Scientist: The target is a TIGR04255 family protein from Burkholderiaceae: MKLPKRLTSEPVLEAIFEIRFRARTPVASILPGVLFTKLKAERVEQLPAANLPELSRQADPIFRVLAVQKVHWDTFFILIGDESLAIGCKLPYPGWTKFGAAIGDVLTAVADTNLIEAVSRYSIKYINLLETDNSADALSKLNLEIKVGDGSQENINFQLRVELAHNKFISVVHAIASANAQLADTSISKSGTIIDIDTIFNCESEIPFGEFLAQSSDLAKEIHEANKTLFFQCLKSKTIESLGAEYE

The starting minibinder is: MNEELLQELLEVIAKYAEFRIKGKISDEETKKFKSEMKALAEKMNQNGNEIIIDPFILRLMDILEFL

A model of the two together, with the target as the first chain:
């Protein structure tokens, strides 16, 4: 399947790349200041989970990945937990060329600290909204068939979650037929069909951070292409055209 | 997103962590706390067609769901 290079009707509401890692020390008190200085970022913001005592966050491994600081930088933001780092795009989505470059810049800045020892997981997540004209035709836009009972059903309102294995990745797909999405930190609200795809690579063995950094451009491109391929495979051809797909 | 539910969820997380640090929590109590955290997260999603695109909140929900 040939993938569009751009969409003139940009559906992206969220684009985030994340690593989870083992570190020499909890990094959330250190990395925001480092990234602020190295990237010449605009500001650092405490997230609600920063009010949890540090011992609370350390008591269970899953809470070590909970973001507690946010760095605002150019058209991006960076979420930082003690064992997690996520780079996301402010809206409007700037495109993969700029996003991929930003991922590389952040990972390089983090590597200079020598705080991260090894990466255990990386992922890329896109939330797309297909604007609704009249509600109830979500299935007409998607390569998705739903049957409940033996009758024909029109205007099916659905929410579904599926996990799909593809290549070396697992993708978690959330599809919501009719949603009202409010963009945080704005007064903007949009209505339509949500396709939320989180593409994940769980490392069988941890990847030493120097080795991860050396191949990170290729790894990020690979997982991005897997996510993008799955997204367009969820859409009917006419839906892709209606988004203003450009292949050059 | 209900700010009060988010605060309540964070308080349950802190209480669970406090019991873990003291070293006196059984497997059954652990399951009970995790169930309570998941129940609060589910309440936060009960307006199923009303969604706040907030990277922190969405990632919190993913962390709790993907355990």
């Amino acid at each position: 399947m040939k993938l569009p290079k751009r969409l003139t009707s940009e559906p992206v509401l969220e684009a985030i790349f994340e690593i989870r890692f083992r570190a020499r020390t909890p990094v959330a008190s250190i990395l925001p200041g480092v990234l602020f200085t190295k990237l010449k970022a605009e500001r650092v913001e405490q997230l609600p989970a920063a009010n949890l005592p540090e011992l609370s966050r350390q008591a269970d491994p899953i809470f070590r990945v909970l973001a507690v600081q946010k760095v605002h930088w150019d058209t991006f933001f960076i979420l930082i937990g003690d064992e997690s780092l996520a780079i996301g795009c402010k809206l409007p989505y700037p495109g993969w060329t700029k996003f991929g470059a930003a991922i590389g810049d952040v990972l390089t800045a983090v590597a200079d600290t020598n705080l991260i020892e090894a990466v255990s997981r990386y992922s890329i997540k896109y939330i797309n909204l297909l604007e609704t004209d009249n509600s109830a035709d979500a299935l007409s836009k998607l390569n998705l068939e739903i049957k409940v009972g033996d009758g024909s059903q029109e205007n099916i309102n659905f929410q579904l979650r599926v996990e799909l294995a593809h290549n070396k990745f697992i993708s978690v797909v959330h599809a919501i037929a009719s949603a009202n999405a409010q963009l945080a930190d704005t007064s903007i609200s949009k209505s339509g069909t949500i396709i939320d795809i989180d593409t994940i690579f769980n490392c069988e063995s941890e990847i030493p951070f120097g080795e991860f950094l050396a191949q990170s451009s290729d790894l990020a491109k690979e997982i991005h292409e897997a996510n993008k391929t799955l997204f367009f495979q969820c859409l009917k051809s006419k839906t892709i055209e209606s988004l203003g797909a450009e292949y050059e | 997103m209900n700010e009060e539910l988010l605060q309540e969820l964070l308080e349950v997380i802190a209480k669970y962590a406090e019991f873990r640090i003291k070293g006196k929590i059984s497997d059954e109590e652990t399951k009970k706390f995790k169930s309570e955290m998941k129940a609060l997260a589910e309440k936060m999603n009960q307006n199923g067609n009303e969604i706040i695109i907030d990277p922190f909140i969405l990632r919190l929900m993913d962390i709790l769901e993907f355990l």

Every structure and binding effect here is predicted by computation, not measured.

The first candidate changes the binder's third helix with L58->I and F66->I. How does it fare?

Colleague: It scores about level with the start, which remains the running best. Like the leucine, I58 only grazes the target's E14, K125 and I127. The smaller I66 gives up packing on target I200, while binder I51 picks up target I194.

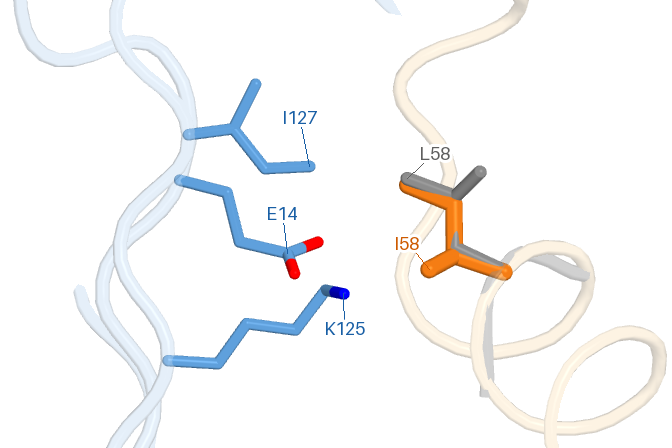
L58->I beside target E14, K125 and I127, with the old side chain gray, the new one orange and the target blue. Here and below, any dashes link polar atoms that lie close in one sampled model; the text goes by what most predictions agree on, which may be fewer bonds.

Scientist: What about A17->K in the first helix, with L67->A at the tail?

Colleague: The modelled interface deteriorates, so neither is kept. Position 17 moves from target S56 to N51, and the shortened residue 67 leaves target I62. Binder Y16 also loses its hydrogen bond to target D60, suggesting that the long lysine may shift the helix.

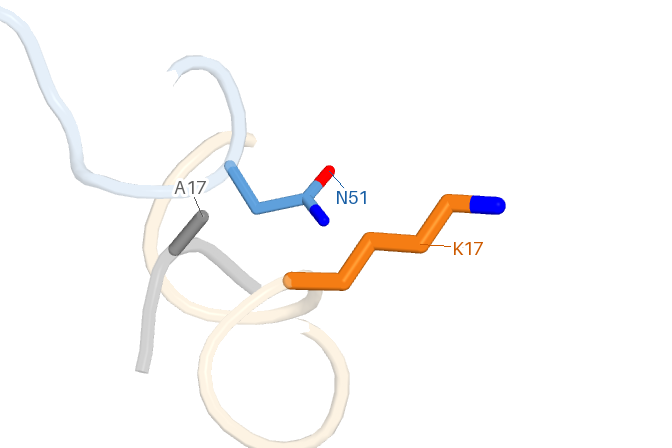
A17->K near target N51, with the old binder laid onto the new pose.

Scientist: And D54->W with R59->I?

Colleague: That scores far below the start. Binder D54, just before the third helix, rested on target A184, and R59 formed a salt bridge with target E18. No reliable pose emerges for the candidate, so contacts cannot explain the drop.

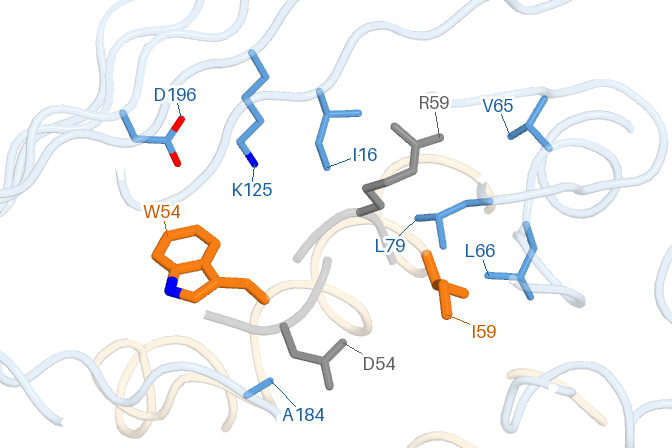
R59->I and D54->W laid onto the earlier pose, near target I16, L79 and A184.

Scientist: Suppose we combine R20->K, I51->V and E65->D.

Colleague: This is a better predicted binder and becomes the running best. K20 preserves the salt bridge to target D60 and the hydrogen bond to A59's backbone, and now packs on that alanine. In the binder's strand, V51 keeps its backbone bonds to target N180 and Q182, while its side chain trades target I176 for I194. The shorter D65 loses the bridge to target R161 in this model. Snugger packing may help, but no single change can be credited.

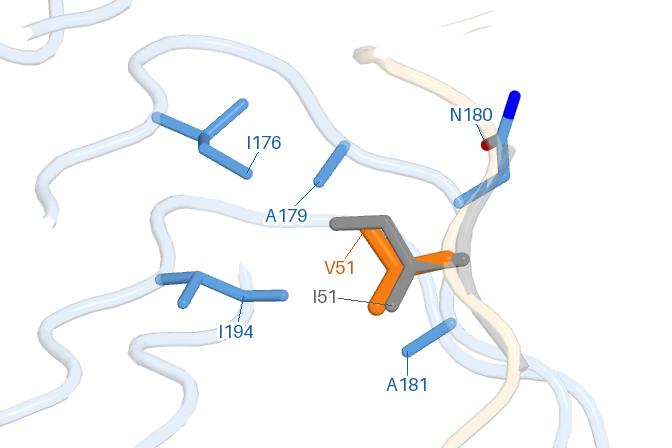
I51->V among target I176, N180, A181 and I194.

Scientist: From there, what do I52->V and L58->Y do?

Colleague: The candidate scores below the running best and is dropped. V52, like the isoleucine, hardly meets target Q182. Y58 packs on target I127, but binder D62 loses its salt bridge to target K125, perhaps because the ring crowds that spot.

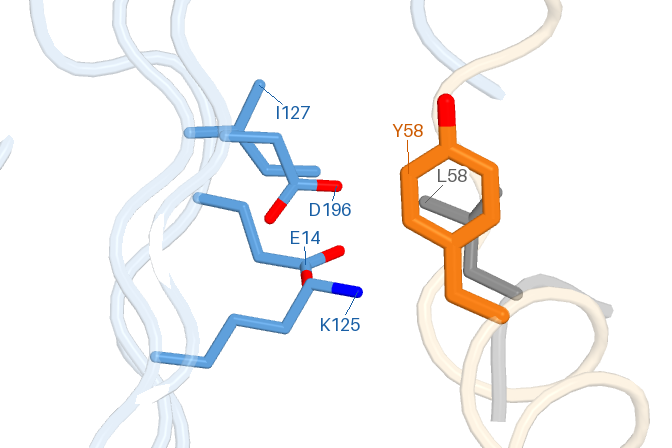
L58->Y beside target E14, K125, I127 and D196.

Scientist: Next are A14->L in the first helix and K34->Y in the second.

Colleague: The modelled interface improves, and both are carried forward. Leucine packs on target L52, which alanine only brushed. Lysine had no lasting contact, whereas Y34 hydrogen-bonds to target D60 and packs on D60 and I62. Tyrosine plausibly suits this mixed patch by offering both a hydroxyl and a nonpolar ring.

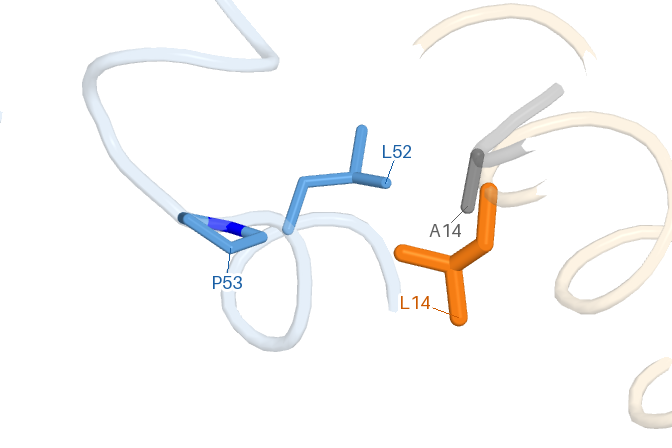
A14->L next to target L52 and P53.

Scientist: What happens with L14->F and F66->L?

Colleague: We get a much poorer predicted binder, and both are discarded. F14 reaches target N51 as well as L52, but binder L6, A17 and M37 lose their packing, and L66 leaves target I200. Losing that last contact was tolerated with F66->I, so I suspect the bulky ring at 14 unsettles the helices.

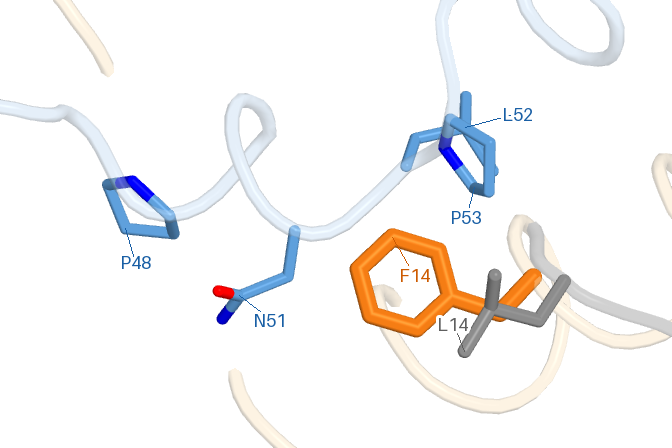
L14->F near target P48, N51, L52 and P53.

Scientist: How about L58->I again, this time with R59->L?

Colleague: The pair scores above the running best and replaces it. I58 now packs on the target's E14, K125 and I127. In the preceding model, binder R59 bridged to target E14 but lay against nonpolar I16 and L79, close to positive K125. Leucine keeps that packing without the charge, which is probably worth more than the bridge, though it is not tested alone.

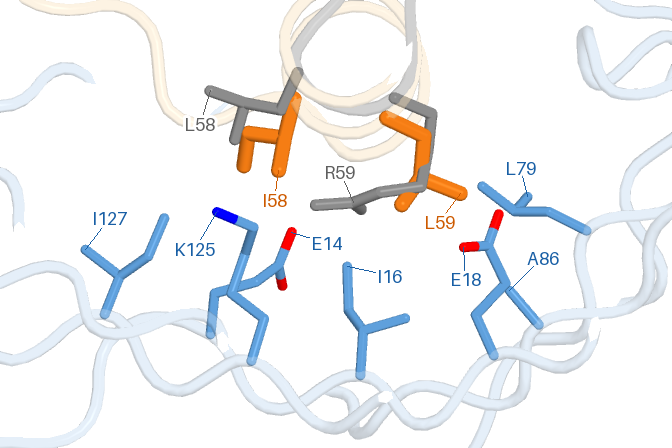
R59->L and L58->I against target E14, I16, L79, K125 and I127.

Scientist: Now take N45->F, E50->N and L64->F.

Colleague: The predicted interface holds steady, and the running best stays. F45 goes from no contact to merely skimming target I176. N50 retains the hydrogen bond to target N180 but not the packing, while F64 leans more fully on target I62. Small gains and losses may cancel.

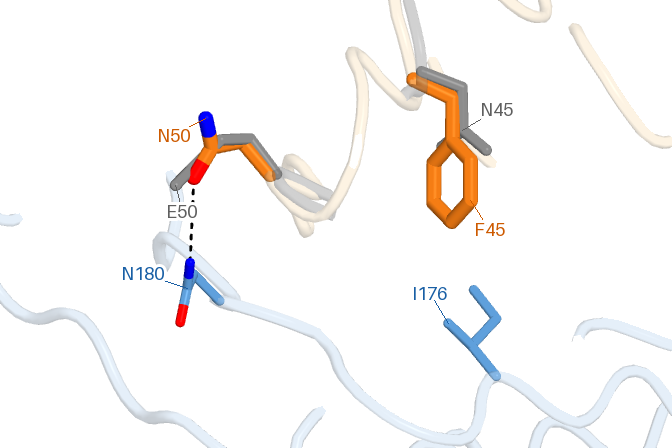
E50->N and N45->F near target I176 and N180.

Scientist: And L64->F together with F33->Y and I52->L?

Colleague: The modelled interface deteriorates sharply, so these are set aside. Position 33 has no lasting target contact either way, and F64 has none this time. Binder residues 52 and 53 both lose their packing on target Q182. Leucine favors strands less than isoleucine does, which might weaken the pairing.

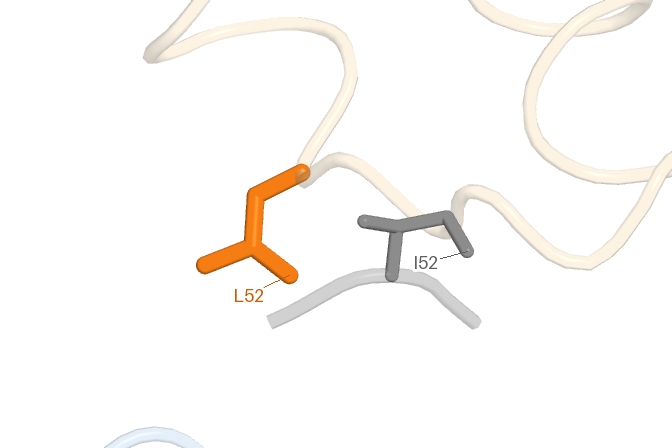
I52->L, with the old binder laid onto the new pose and no target residue close enough to draw.

Scientist: What of two charge reversals in the second helix, E36->K and E42->K?

Colleague: They leave predicted binding about unchanged and are not adopted. Neither position steadily contacts the target before or after, which probably explains the indifference.

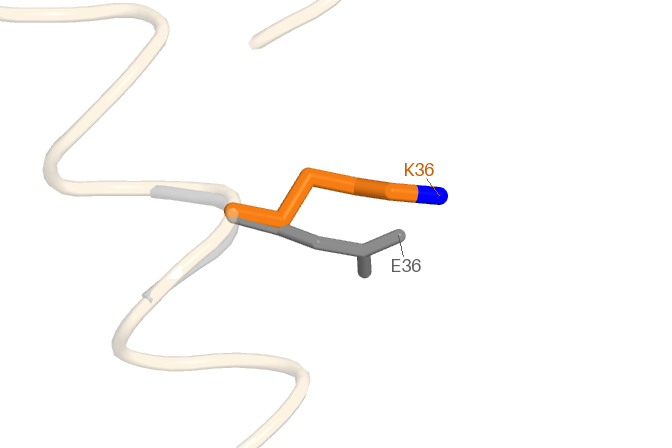
E36->K, with no target residue near enough to show.

Scientist: Consider N49->H, D62->K and D65->Y.

Colleague: That is a poorer predicted binder, and none is retained. H49, in the loop before the strand, keeps its backbone bond to target N180 and adds contacts with Q159, I176 and A177. K62 exchanges the bridge to target K125 for bridges to E18 and D198, but approaches the target's positive R20 and R121. D65 bridges to target R161 in the running best, and tyrosine replaces that with a hydrogen bond. Less suitable charges may outweigh the added contacts.

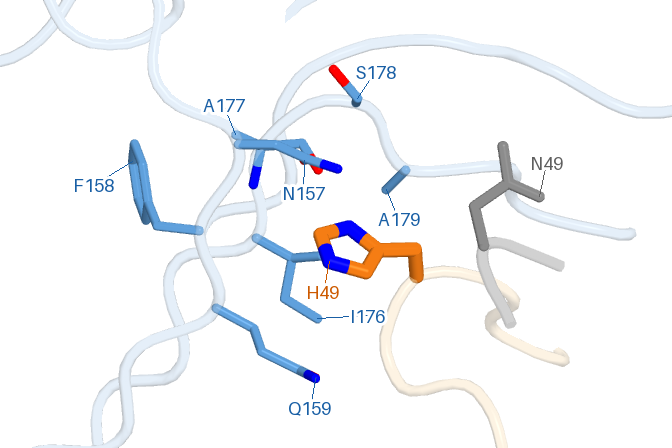
N49->H beside target Q159, I176 and A177.

Scientist: Where do K20->E, Y34->Q and I58->V land?

Colleague: Far below the running best, which stands. E20 puts a negative charge beside target D60, where lysine formed a salt bridge. Q34 loses tyrosine's hold on target D60 and I62, and the smaller V58 no longer packs on target E14. Undoing two interactions with the same aspartate seems the likeliest cost.

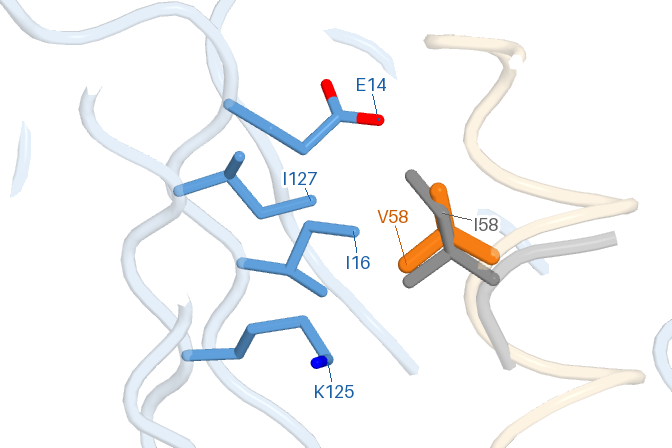
I58->V near target E14, I16, K125 and I127.

Scientist: What about L6->A, L14->R and I52->T?

Colleague: The candidate roughly ties with the running best and does not replace it. A6 lets go of target P48, though binder L10 takes up that contact. R14 only brushes target N51 and L52, where leucine packed on L52 and P53, and T52 hardly touches target Q182. So these side-chain contacts appear dispensable. Threonine's strand-friendly branching may also help.

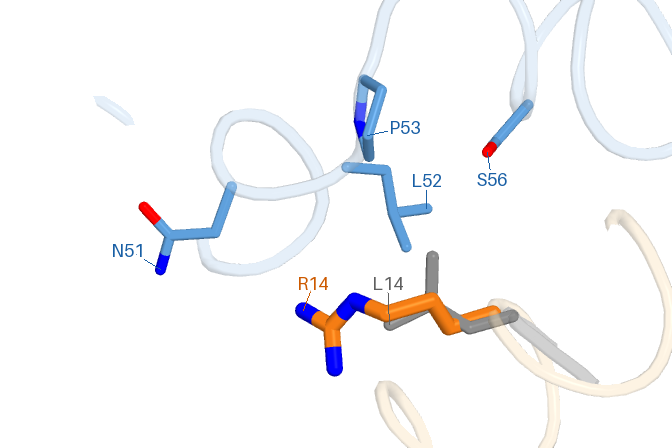
L14->R near target N51, L52, P53 and S56.

Scientist: And the strand changes E50->N and I52->L together?

Colleague: Predicted binding falls steeply, and they are rejected. The original side chains met target N180 and Q182, but this candidate has no trustworthy pose to inspect. Both candidates with leucine at 52 fare very badly, which casts suspicion on it without isolating it.

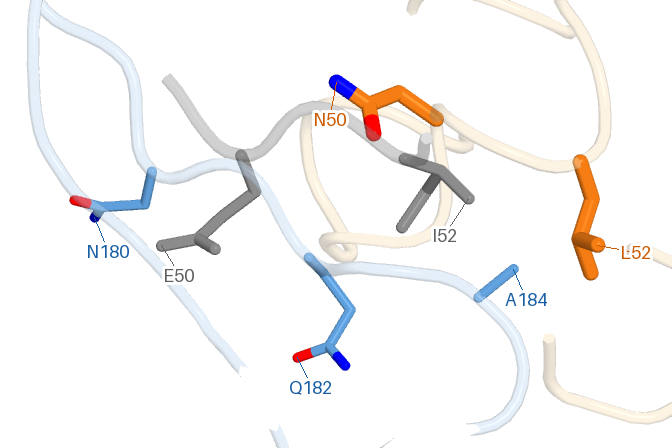
E50->N and I52->L laid onto the earlier pose, near target N180, Q182 and A184.

Scientist: How does E50->N do with M1->S?

Colleague: It scores below the running best, so neither goes forward. Serine loses methionine's packing on target P48, and N50 now lacks the hydrogen bond to target N180. Binder L10, Y34 and M37 shed some packing too. An earlier candidate tolerated N50, so asparagine alone may not be responsible.

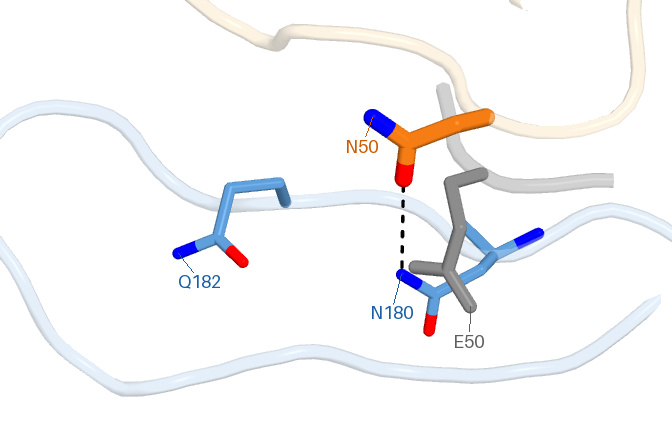
E50->N beside target N180 and Q182.

Scientist: What comes of L6->G, D54->A and D62->H?

Colleague: The result is a far poorer predicted binder and is not kept. The original residues met target P48, A184 and K125, respectively, but no dependable pose shows what replaces those contacts. Glycine can loosen a helix, and an aspartate just before a helix often caps it, so the binder's own fold might suffer.

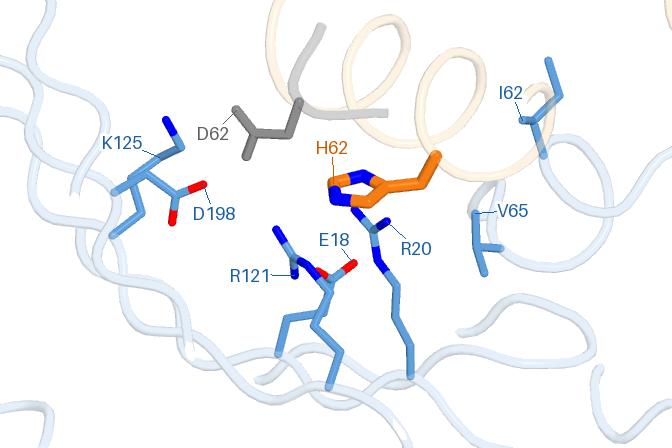
D62->H laid onto the earlier pose, near target E18, R20, K125 and D198.

Scientist: Which design is best overall?

Colleague: The one carrying A14->L, R20->K, K34->Y, I51->V, L58->I, R59->L and E65->D. It scores far above the start, with a confidently modelled interface: MNEELLQELLEVILKYAEFKIKGKISDEETKKFYSEMKALAEKMNQNGNEVIIDPFIILLMDILDFL

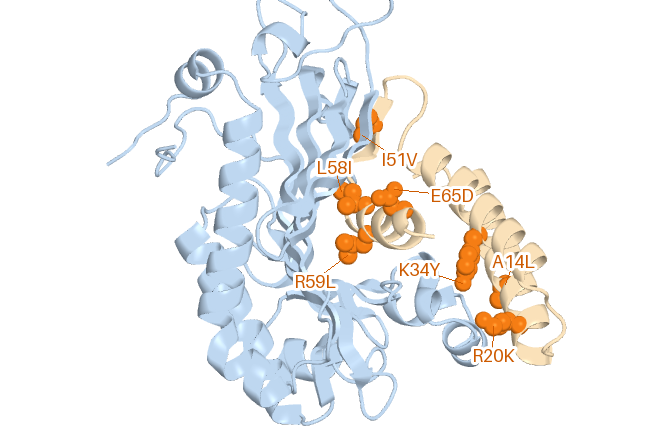
The final complex, with the target pale blue, the binder pale orange and side chains that differ from the start as orange spheres.

Scientist: So what does this target want from a binder?

Colleague: The predictions favor a short strand whose backbone, at binder positions 49, 51 and 53, pairs with target N180, Q182 and A184. Side chains that branch early, such as valine and isoleucine, suit positions 51 to 53.

They also favor a largely nonpolar third helix. Binder I58 and L59 cover the target's sheet around I127, I16 and L79, while F56, L60 and I63 meet the region around target L66. Acidic residues at binder 62 and 65 face target K125 and R161.

The other two helices hold the target's stretch from P48 to F63, mostly through nonpolar side chains. Target D60 is best served by a positive residue at binder 20 and tyrosines at 16 and 34.

The changes to avoid are less certain, because each comes with others. The predictions disfavor a negative charge at binder 20, lysine at 17 or 62, aromatic rings at 14 or 58, leucine at 52, and replacing D54.